Scientist: A tyrosine on one strand of our target, a sporulation protein, has several binder side chains gathered around it.

The target is: MFEESKEKAASALKLPKDVVLGEVLVSFLGRHSVVIENYRSIILYTDCSIKLQAKNCRVIIGGSRLMIEYYTNEEMKINGFIKSLEFE

The starting 94-residue minibinder is: MLERLKELLEEIKVLKEEFKRAYEKYKGAGKETLERIARFYGKASYDKIREVFRIVPEMGGMDSETARVVNEFIDNFNEVEDVYDKLELLIMAQ

The predicted pose of the binder on its target:
Amino acid sequence: MFEESKEKAASALKLPKDVVLGEVLVSFLGRHSVVIENYRSIILYTDCSIKLQAKNCRVIIGGSRLMIEYYTNEEMKINGFIKSLEFE
Amino acid sequence: MLERLKELLEEIKVLKEEFKRAYEKYKGAGKETLERIARFYGKASYDKIREVFRIVPEMGGMDSETARVVNEFIDNFNEVEDVYDKLELLIMAQ
């Protein structure tokens, strides 16, 4: 789902994820920040592991002191000491 | 701040059960009615998860009790999202 089409959340609803979700996009800013787009849902949120469901895979960010800095309909940003990225 | 997270957990549990009942009651209704229900529960659930994700950074981390509460909230939120997705498919089928 595109954030622009949903920036005015009071006037619009997000579309069904199964219909419109593209491939998950994972963008690192070094080892301390990652931005994830096109995730479907959060499966697990701890300070050492954040697991997300995406269209065709699960994305697992591993590390320490992990924290979701912000969460929107389009993207989330995770900060911390990132050690690993895994796909299931 | 943990007390507020626990309040949000109870609120999403109530919202989840209300939405499931509304889905069953109105799943045969017309498109406009289904859209109104989707907007209400979609916005209500989204506002709550945004608050959860605003509060957790303000706490400066997640001890084990906070992680338990947050992940229980996420589990219930995901159930709300499942109902929302089913409702949107009904809307699109019309």
């Amino acid at each position: 789902m595109f954030e622009e089409s949903k920036e005015k959340a009071a006037s619009a609803l997000k579309l069904p994820k199964d219909v419109v979700l593209g491939e998950v996009l994972v963008s690192f800013l070094g080892r301390h920040s990652v931005v994830i787009e096109n995730y479907r849902s959060i499966i697990l949120y701890t300070d050492c592991s954040i697991k997300l469901q995406a269209k065709n895979c699960r994305v697992i960010i591993g590390g320490s002191r992990l924290m979701i800095e912000y969460y929107t309909n389009e993207e989330m940003k995770i900060n911390g000491f990132i050690k690993s990225l895994e796909f299931e | 701040m943990l007390e507020r997270l626990k309040e949000l957990l109870e609120e999403i549990k109530v919202l989840k059960e209300e939405f499931k009942r509304a889905y069953e009651k109105y799943k045969g209704a017309g498109k406009e009615t289904l859209e109104r229900i989707a907007r209400f529960y979609g916005k209500a659930s989204y506002d709550k998860i945004r608050e959860v994700f605003r509060i957790v950074p303000e706490m400066g981390g997640m001890d084990s009790e906070t992680a338990r509460v947050v992940n229980e909230f996420i589990d219930n939120f995901n159930e709300v999202e499942d109902v929302y997705d089913k409702l949107e498919l009904l809307i699109m089928a019309q």

Colleague: That is target Y71, covered by binder helix 2. Helix 3 runs past target Y45 and I42 toward K14 and P16. All structures and effects here are model predictions, untested by experiment.

Scientist: The first trial combines F53R, P57R and F77N. Binder F53 packs against target I42, Y45, I68 and Y71, P57 meets target M67, and F77 grazes target Y71. Better binder, worse, or equivalent?

Colleague: Predicted to be far worse, with no reliable pose. Burying charge in a hydrophobic patch may contribute. The start remains the reference, the best design so far, on which each trial builds.

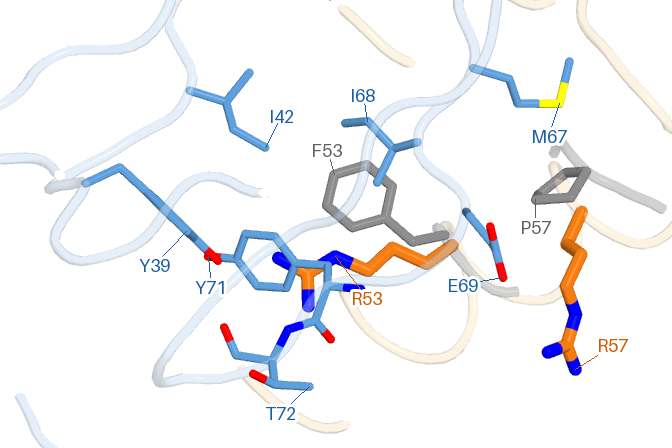
F53R and P57R overlaid on the earlier pose, old side chains gray and new orange, with target residues including M67, I68 and Y71 blue. These views use one predicted model apiece and draw its polar contacts as dashes; some don't hold up in repeat predictions, and the text doesn't count them.

Scientist: Binder Y46 touches target Y71 and N73, and binder Y46, N71 and Y84 hydrogen-bond to the target backbone at N73, Y45 and K14, respectively. What's the verdict on Y46I, N71E and Y84F?

Colleague: Unfavourable, with much weaker predicted binding and an uncertain placement. Lost hydrogen bonds could be responsible.

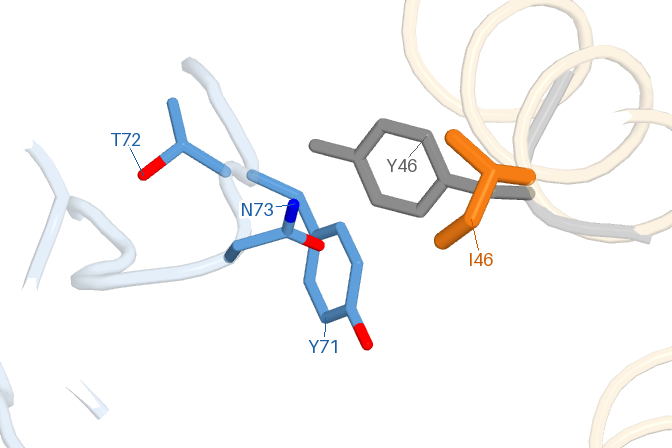
Y46I on the earlier pose, beside target Y71, T72 and N73.

Scientist: In helix 3, I74 rests on target I42 and Y45, and N78 bonds to that isoleucine's backbone. Predict the consequence of I74Y with N78H.

Colleague: Probably much weaker engagement, and no dependable pose emerges. The rings may crowd the target strand.

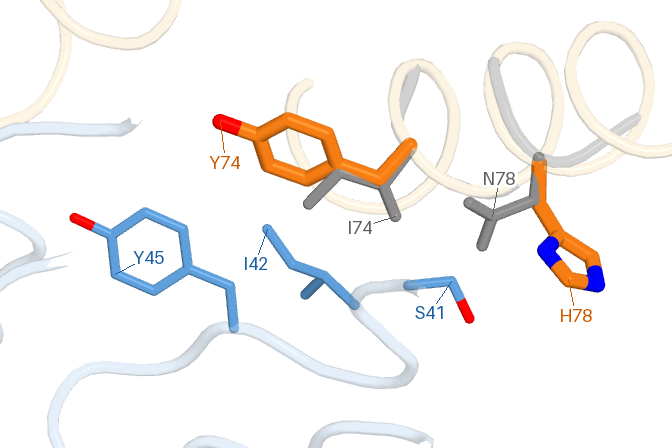
I74Y and N78H on the earlier pose, near target S41, I42 and Y45.

Scientist: Binder D85 skims target P16, K17 and R40. True or false: D85E would boost affinity.

Colleague: False; predicted affinity goes down, and the pose is doubtful. The charge is unchanged, so length may matter, but these faint contacts don't explain it.

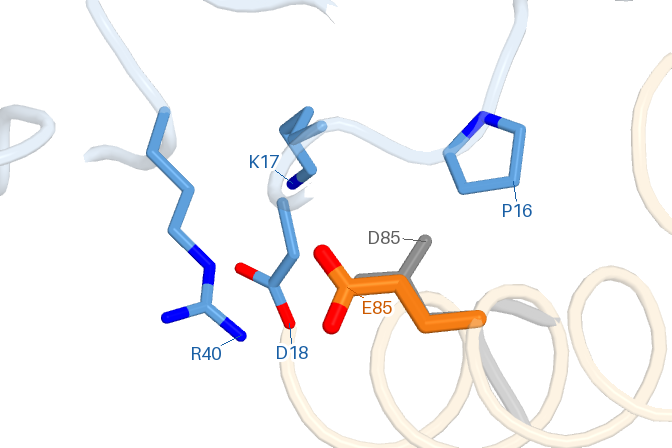
D85E on the earlier pose, near target P16, K17, D18 and R40.

Scientist: Does P57R alone, where helix 2 meets target M67, make this a weaker binder?

Colleague: No, a far stronger one by prediction, and it becomes the reference. R57 lies against target M67 and E69 and hydrogen-bonds to the latter's backbone. Removing proline may also steady the helix. The first trial's loss therefore probably stems from its other substitutions.

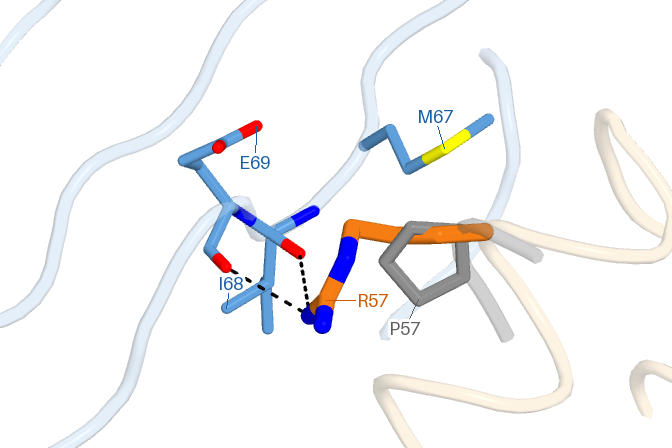
P57R beside target M67, I68 and E69.

Scientist: Evaluate R57I, N71M and Y84S, replacing residues that bond to the target backbone at E69, Y45 and K14.

Colleague: A far worse binder in the model, with no trustworthy pose. Isoleucine and methionine lack the polar groups for such bonds, and serine is probably too short.

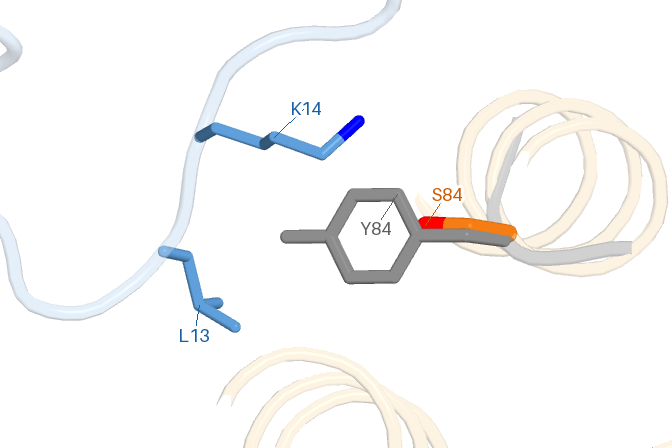
Y84S on the earlier pose, near target L13 and K14.

Scientist: Binder E35 touches target L13, N71 bonds to target Y45, and E88 meets target P16. Your verdict on E35Q, N71L and E88G?

Colleague: Unfavourable: computed binding falls sharply, and the placement is unresolved. Leucine cannot replace the amide's hydrogen bond, and glycine may loosen helix 3, though neither effect is isolated.

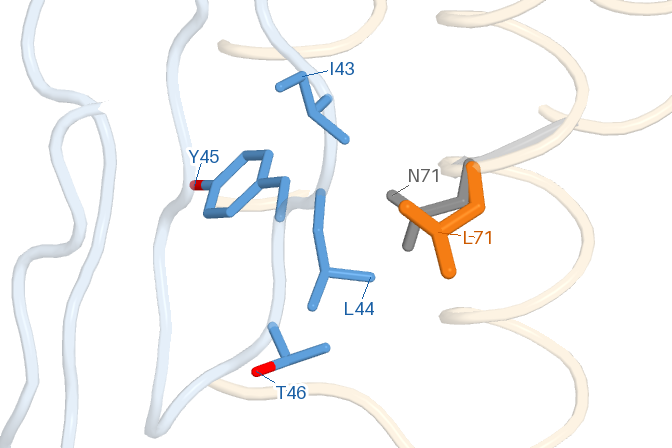
N71L on the earlier pose, near target L44, Y45 and T46.

Scientist: Binder Y46 now lies along target Y71, T72 and N73, and M92 against target P16. What do you predict for Y46W with M92S?

Colleague: Probably weaker engagement. W46 keeps the same partners, but S92 only brushes target K14, and binder F77 loses its packing against target Y71. Reduced hydrophobic contact is a plausible cause.

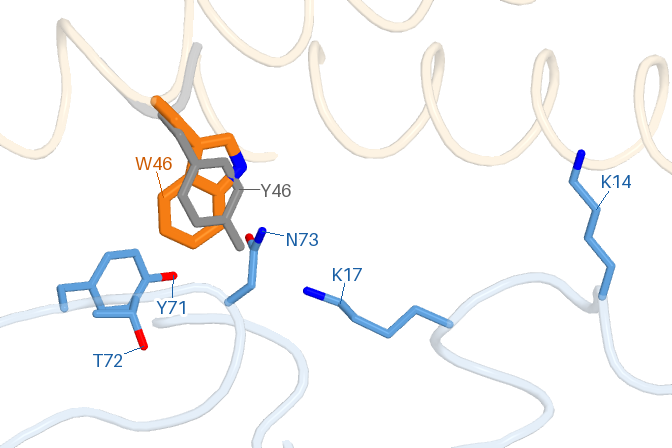
Y46W beside target Y71, T72 and N73.

Scientist: Binder R39 contacts target L13, R57 holds target M67 and E69, and V70 grazes target Y45. True or false: R39K, R57N and V70R would raise affinity.

Colleague: False; expected affinity drops steeply, without a credible pose. Asparagine may lack arginine's reach, while R70 may crowd the interface.

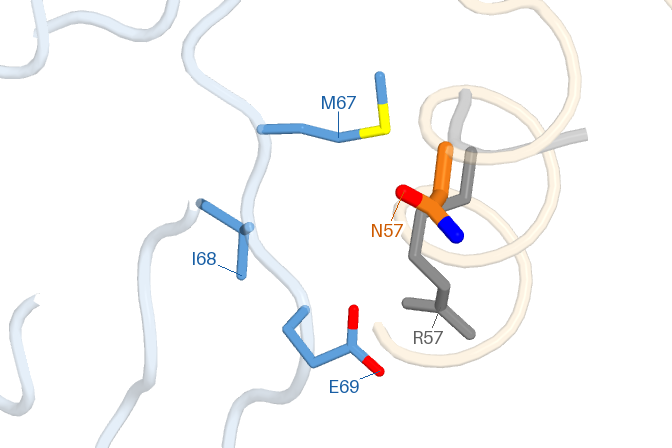
R57N on the earlier pose, near target M67, I68 and E69.

Scientist: Do N71D and Y84T, replacing the residues bonded to the target backbone at Y45 and K14, weaken the binder?

Colleague: Yes, it is predicted to be weaker. The pose shifts, and neither new residue keeps a steady contact. Aspartate lacks asparagine's hydrogen-bond donor and threonine lacks tyrosine's reach; either could matter.

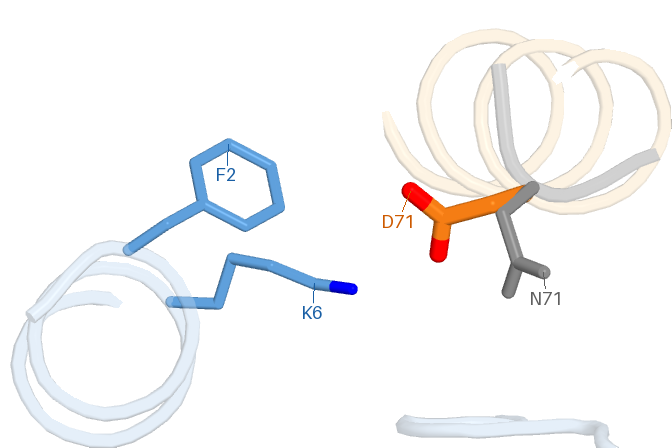
N71D with the old binder laid onto the new pose, showing target F2 and K6.

Scientist: Binder E35 touches target L13, Y46 spans target Y71 to N73, and D85 sits near the like charge of target D18. Evaluate E35M, Y46E and D85N.

Colleague: Far worse as modelled, with no settled pose. Trading an aromatic ring for a carboxylate may cost more than easing the repulsion returns.

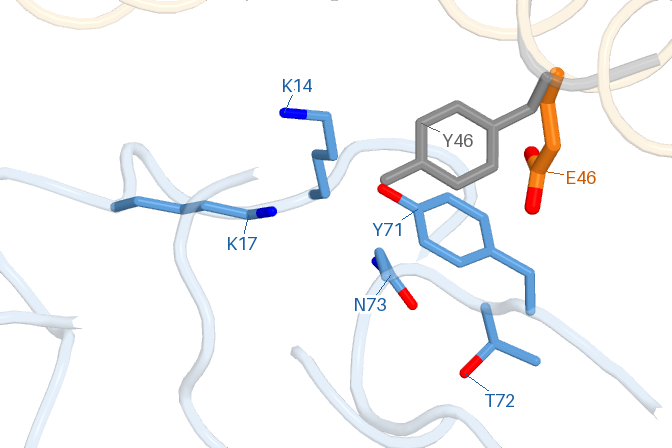
Y46E on the earlier pose, beside target Y71, T72 and N73.

Scientist: Binder R50 hardly reaches target Y71, and A67 has no lasting contact. What's the verdict on R50Q with A67E?

Colleague: Favourable: predicted binding improves, and both enter the reference. Q50 bonds to the backbone of target Y71, while E67 meets target T46 and bonds to the backbone of target D47. Together these apparently outweigh the nearby charge of D47 and the loss of binder Y46's packing.

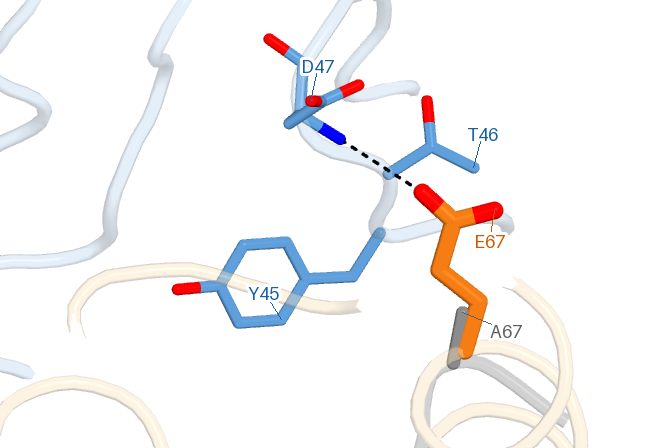
A67E beside target Y45, T46 and D47.

Scientist: Binder Y46 now only skims target Y71 to N73, F77 leans on target Y71, and E88 grazes target K14 and P16. Predict the consequence of Y46M, F77H and E88Q.

Colleague: Probably stronger engagement, and all three join the reference. M46 restores packing along target Y71 to N73, though H77 touches that tyrosine only lightly. Q88 nestles against target K14 and P16, bonding to the lysine's backbone. Flexible methionine and a new hydrogen-bond donor may both help, but the credit can't be divided.

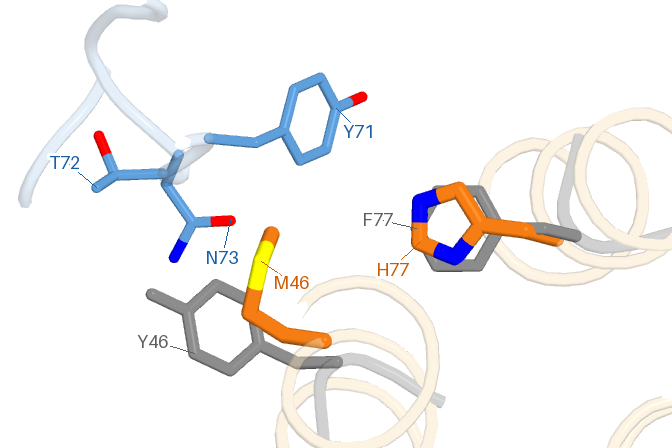
Y46M and F77H beside target Y71, T72 and N73.

Scientist: Binder F53 still sits among target I42, Y45, I68 and Y71, with V70 brushing target Y45. True or false: F53W with V70A would boost affinity.

Colleague: False; computed affinity falls a long way, and the pose is unreliable. Tryptophan may be too large for this patch, although V70A could contribute.

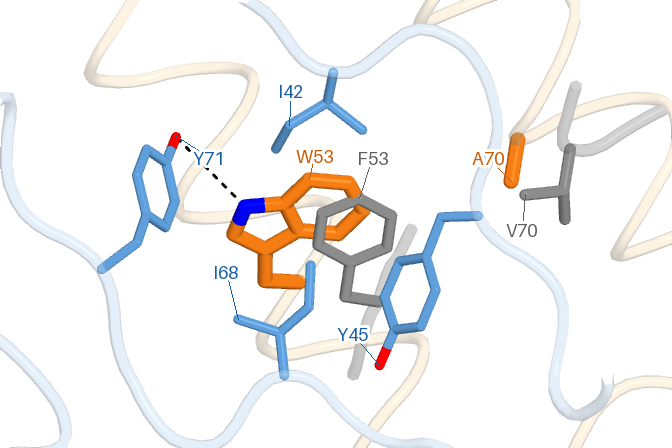
F53W and V70A on the earlier pose, with target I42, Y45, I68 and Y71.

Scientist: Binder N71 and N78 bond to the target backbone at Y45 and I42, and D85 now rests on target P16. Do N71G, N78F and D85L make a weaker binder?

Colleague: Yes, much weaker by prediction. The pose moves, G71 has no stable contact, and binder M46 leaves target N73. F78 meets target S41, I42 and Y71, and L85 retains target P16, but that packing seemingly cannot replace the backbone bonds.

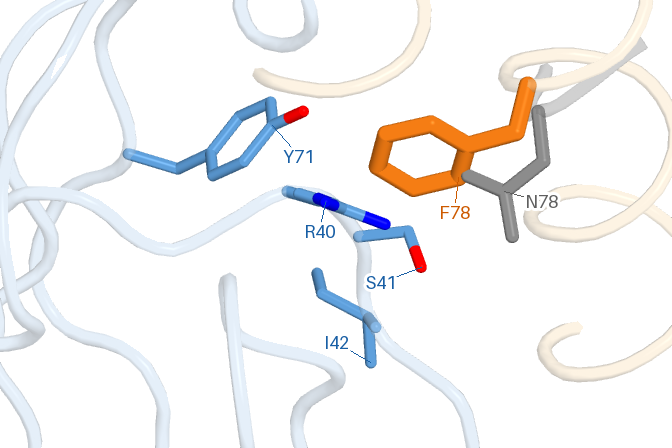
N78F beside target R40, S41, I42 and Y71.

Scientist: Evaluate H77M, where the binder's histidine just reaches target Y71.

Colleague: A worse binder, the model says. M77 finds no steady partner, although binder E81 gains a hydrogen bond to target Y71. The contacts don't readily explain the decline.

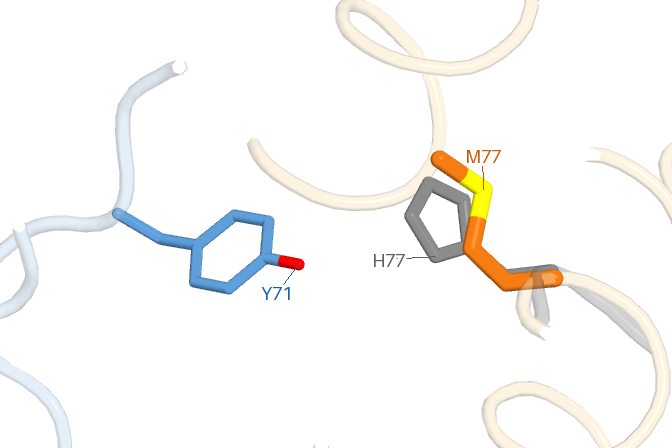
H77M with target Y71.

Scientist: Binder F53 fills its hydrophobic patch, and Q88 holds target K14 and P16. Your verdict on F53L with Q88D?

Colleague: Unfavourable, with weaker expected binding. L53 loses target I42, D88 keeps only target P16, and binder M46 loses target N73. Binder V56 picks up target Y45, while binder D85 nears the negative charge of target D18. Both replacements may be too small.

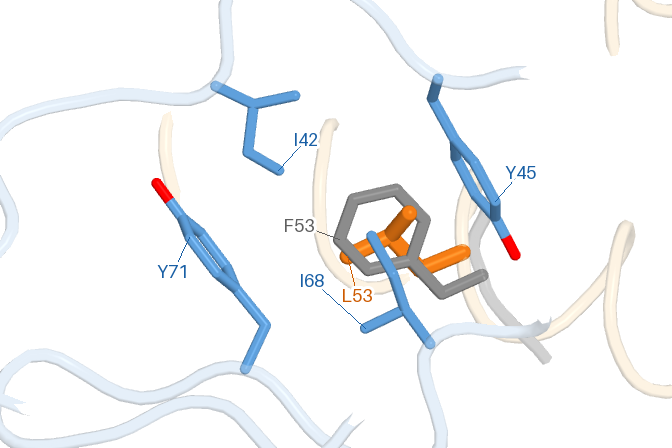
F53L among target I42, Y45, I68 and Y71.

Scientist: Which design is best overall?

Colleague: The one carrying Y46M, R50Q, P57R, A67E, F77H and E88Q, predicted to bind far better than the start, with a confidently modelled interface: MLERLKELLEEIKVLKEEFKRAYEKYKGAGKETLERIARFYGKASMDKIQEVFRIVREMGGMDSETERVVNEFIDNHNEVEDVYDKLQLLIMAQ

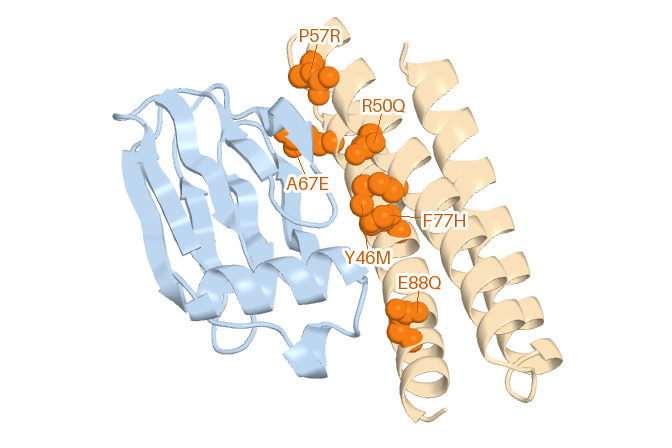
The final complex, target pale blue and binder pale orange, with side chains that differ from the start as orange spheres.

Scientist: So what does this target want from a binder?

Colleague: The predictions favour a hydrophobic centre surrounded by hydrogen bonds to exposed target backbone. At the centre, they prefer phenylalanine at binder position 53, flanked by nonpolar M46, I49 and I74 over target Y71, Y45 and I42. Farther along, binder M92 covers target L15, P16 and V19.

For the backbone bonds, they favour arginine at binder position 57, the only gain isolated to one substitution, along with glutamines at 50 and 88, glutamate at 67, and asparagines at 71 and 78.

They disfavour D85E and H77M individually. Combined substitutions also suggest, less directly, avoiding charge or a different size at binder position 53, replacing either asparagine, or shortening the side chains at 57, 84, 88 and 92.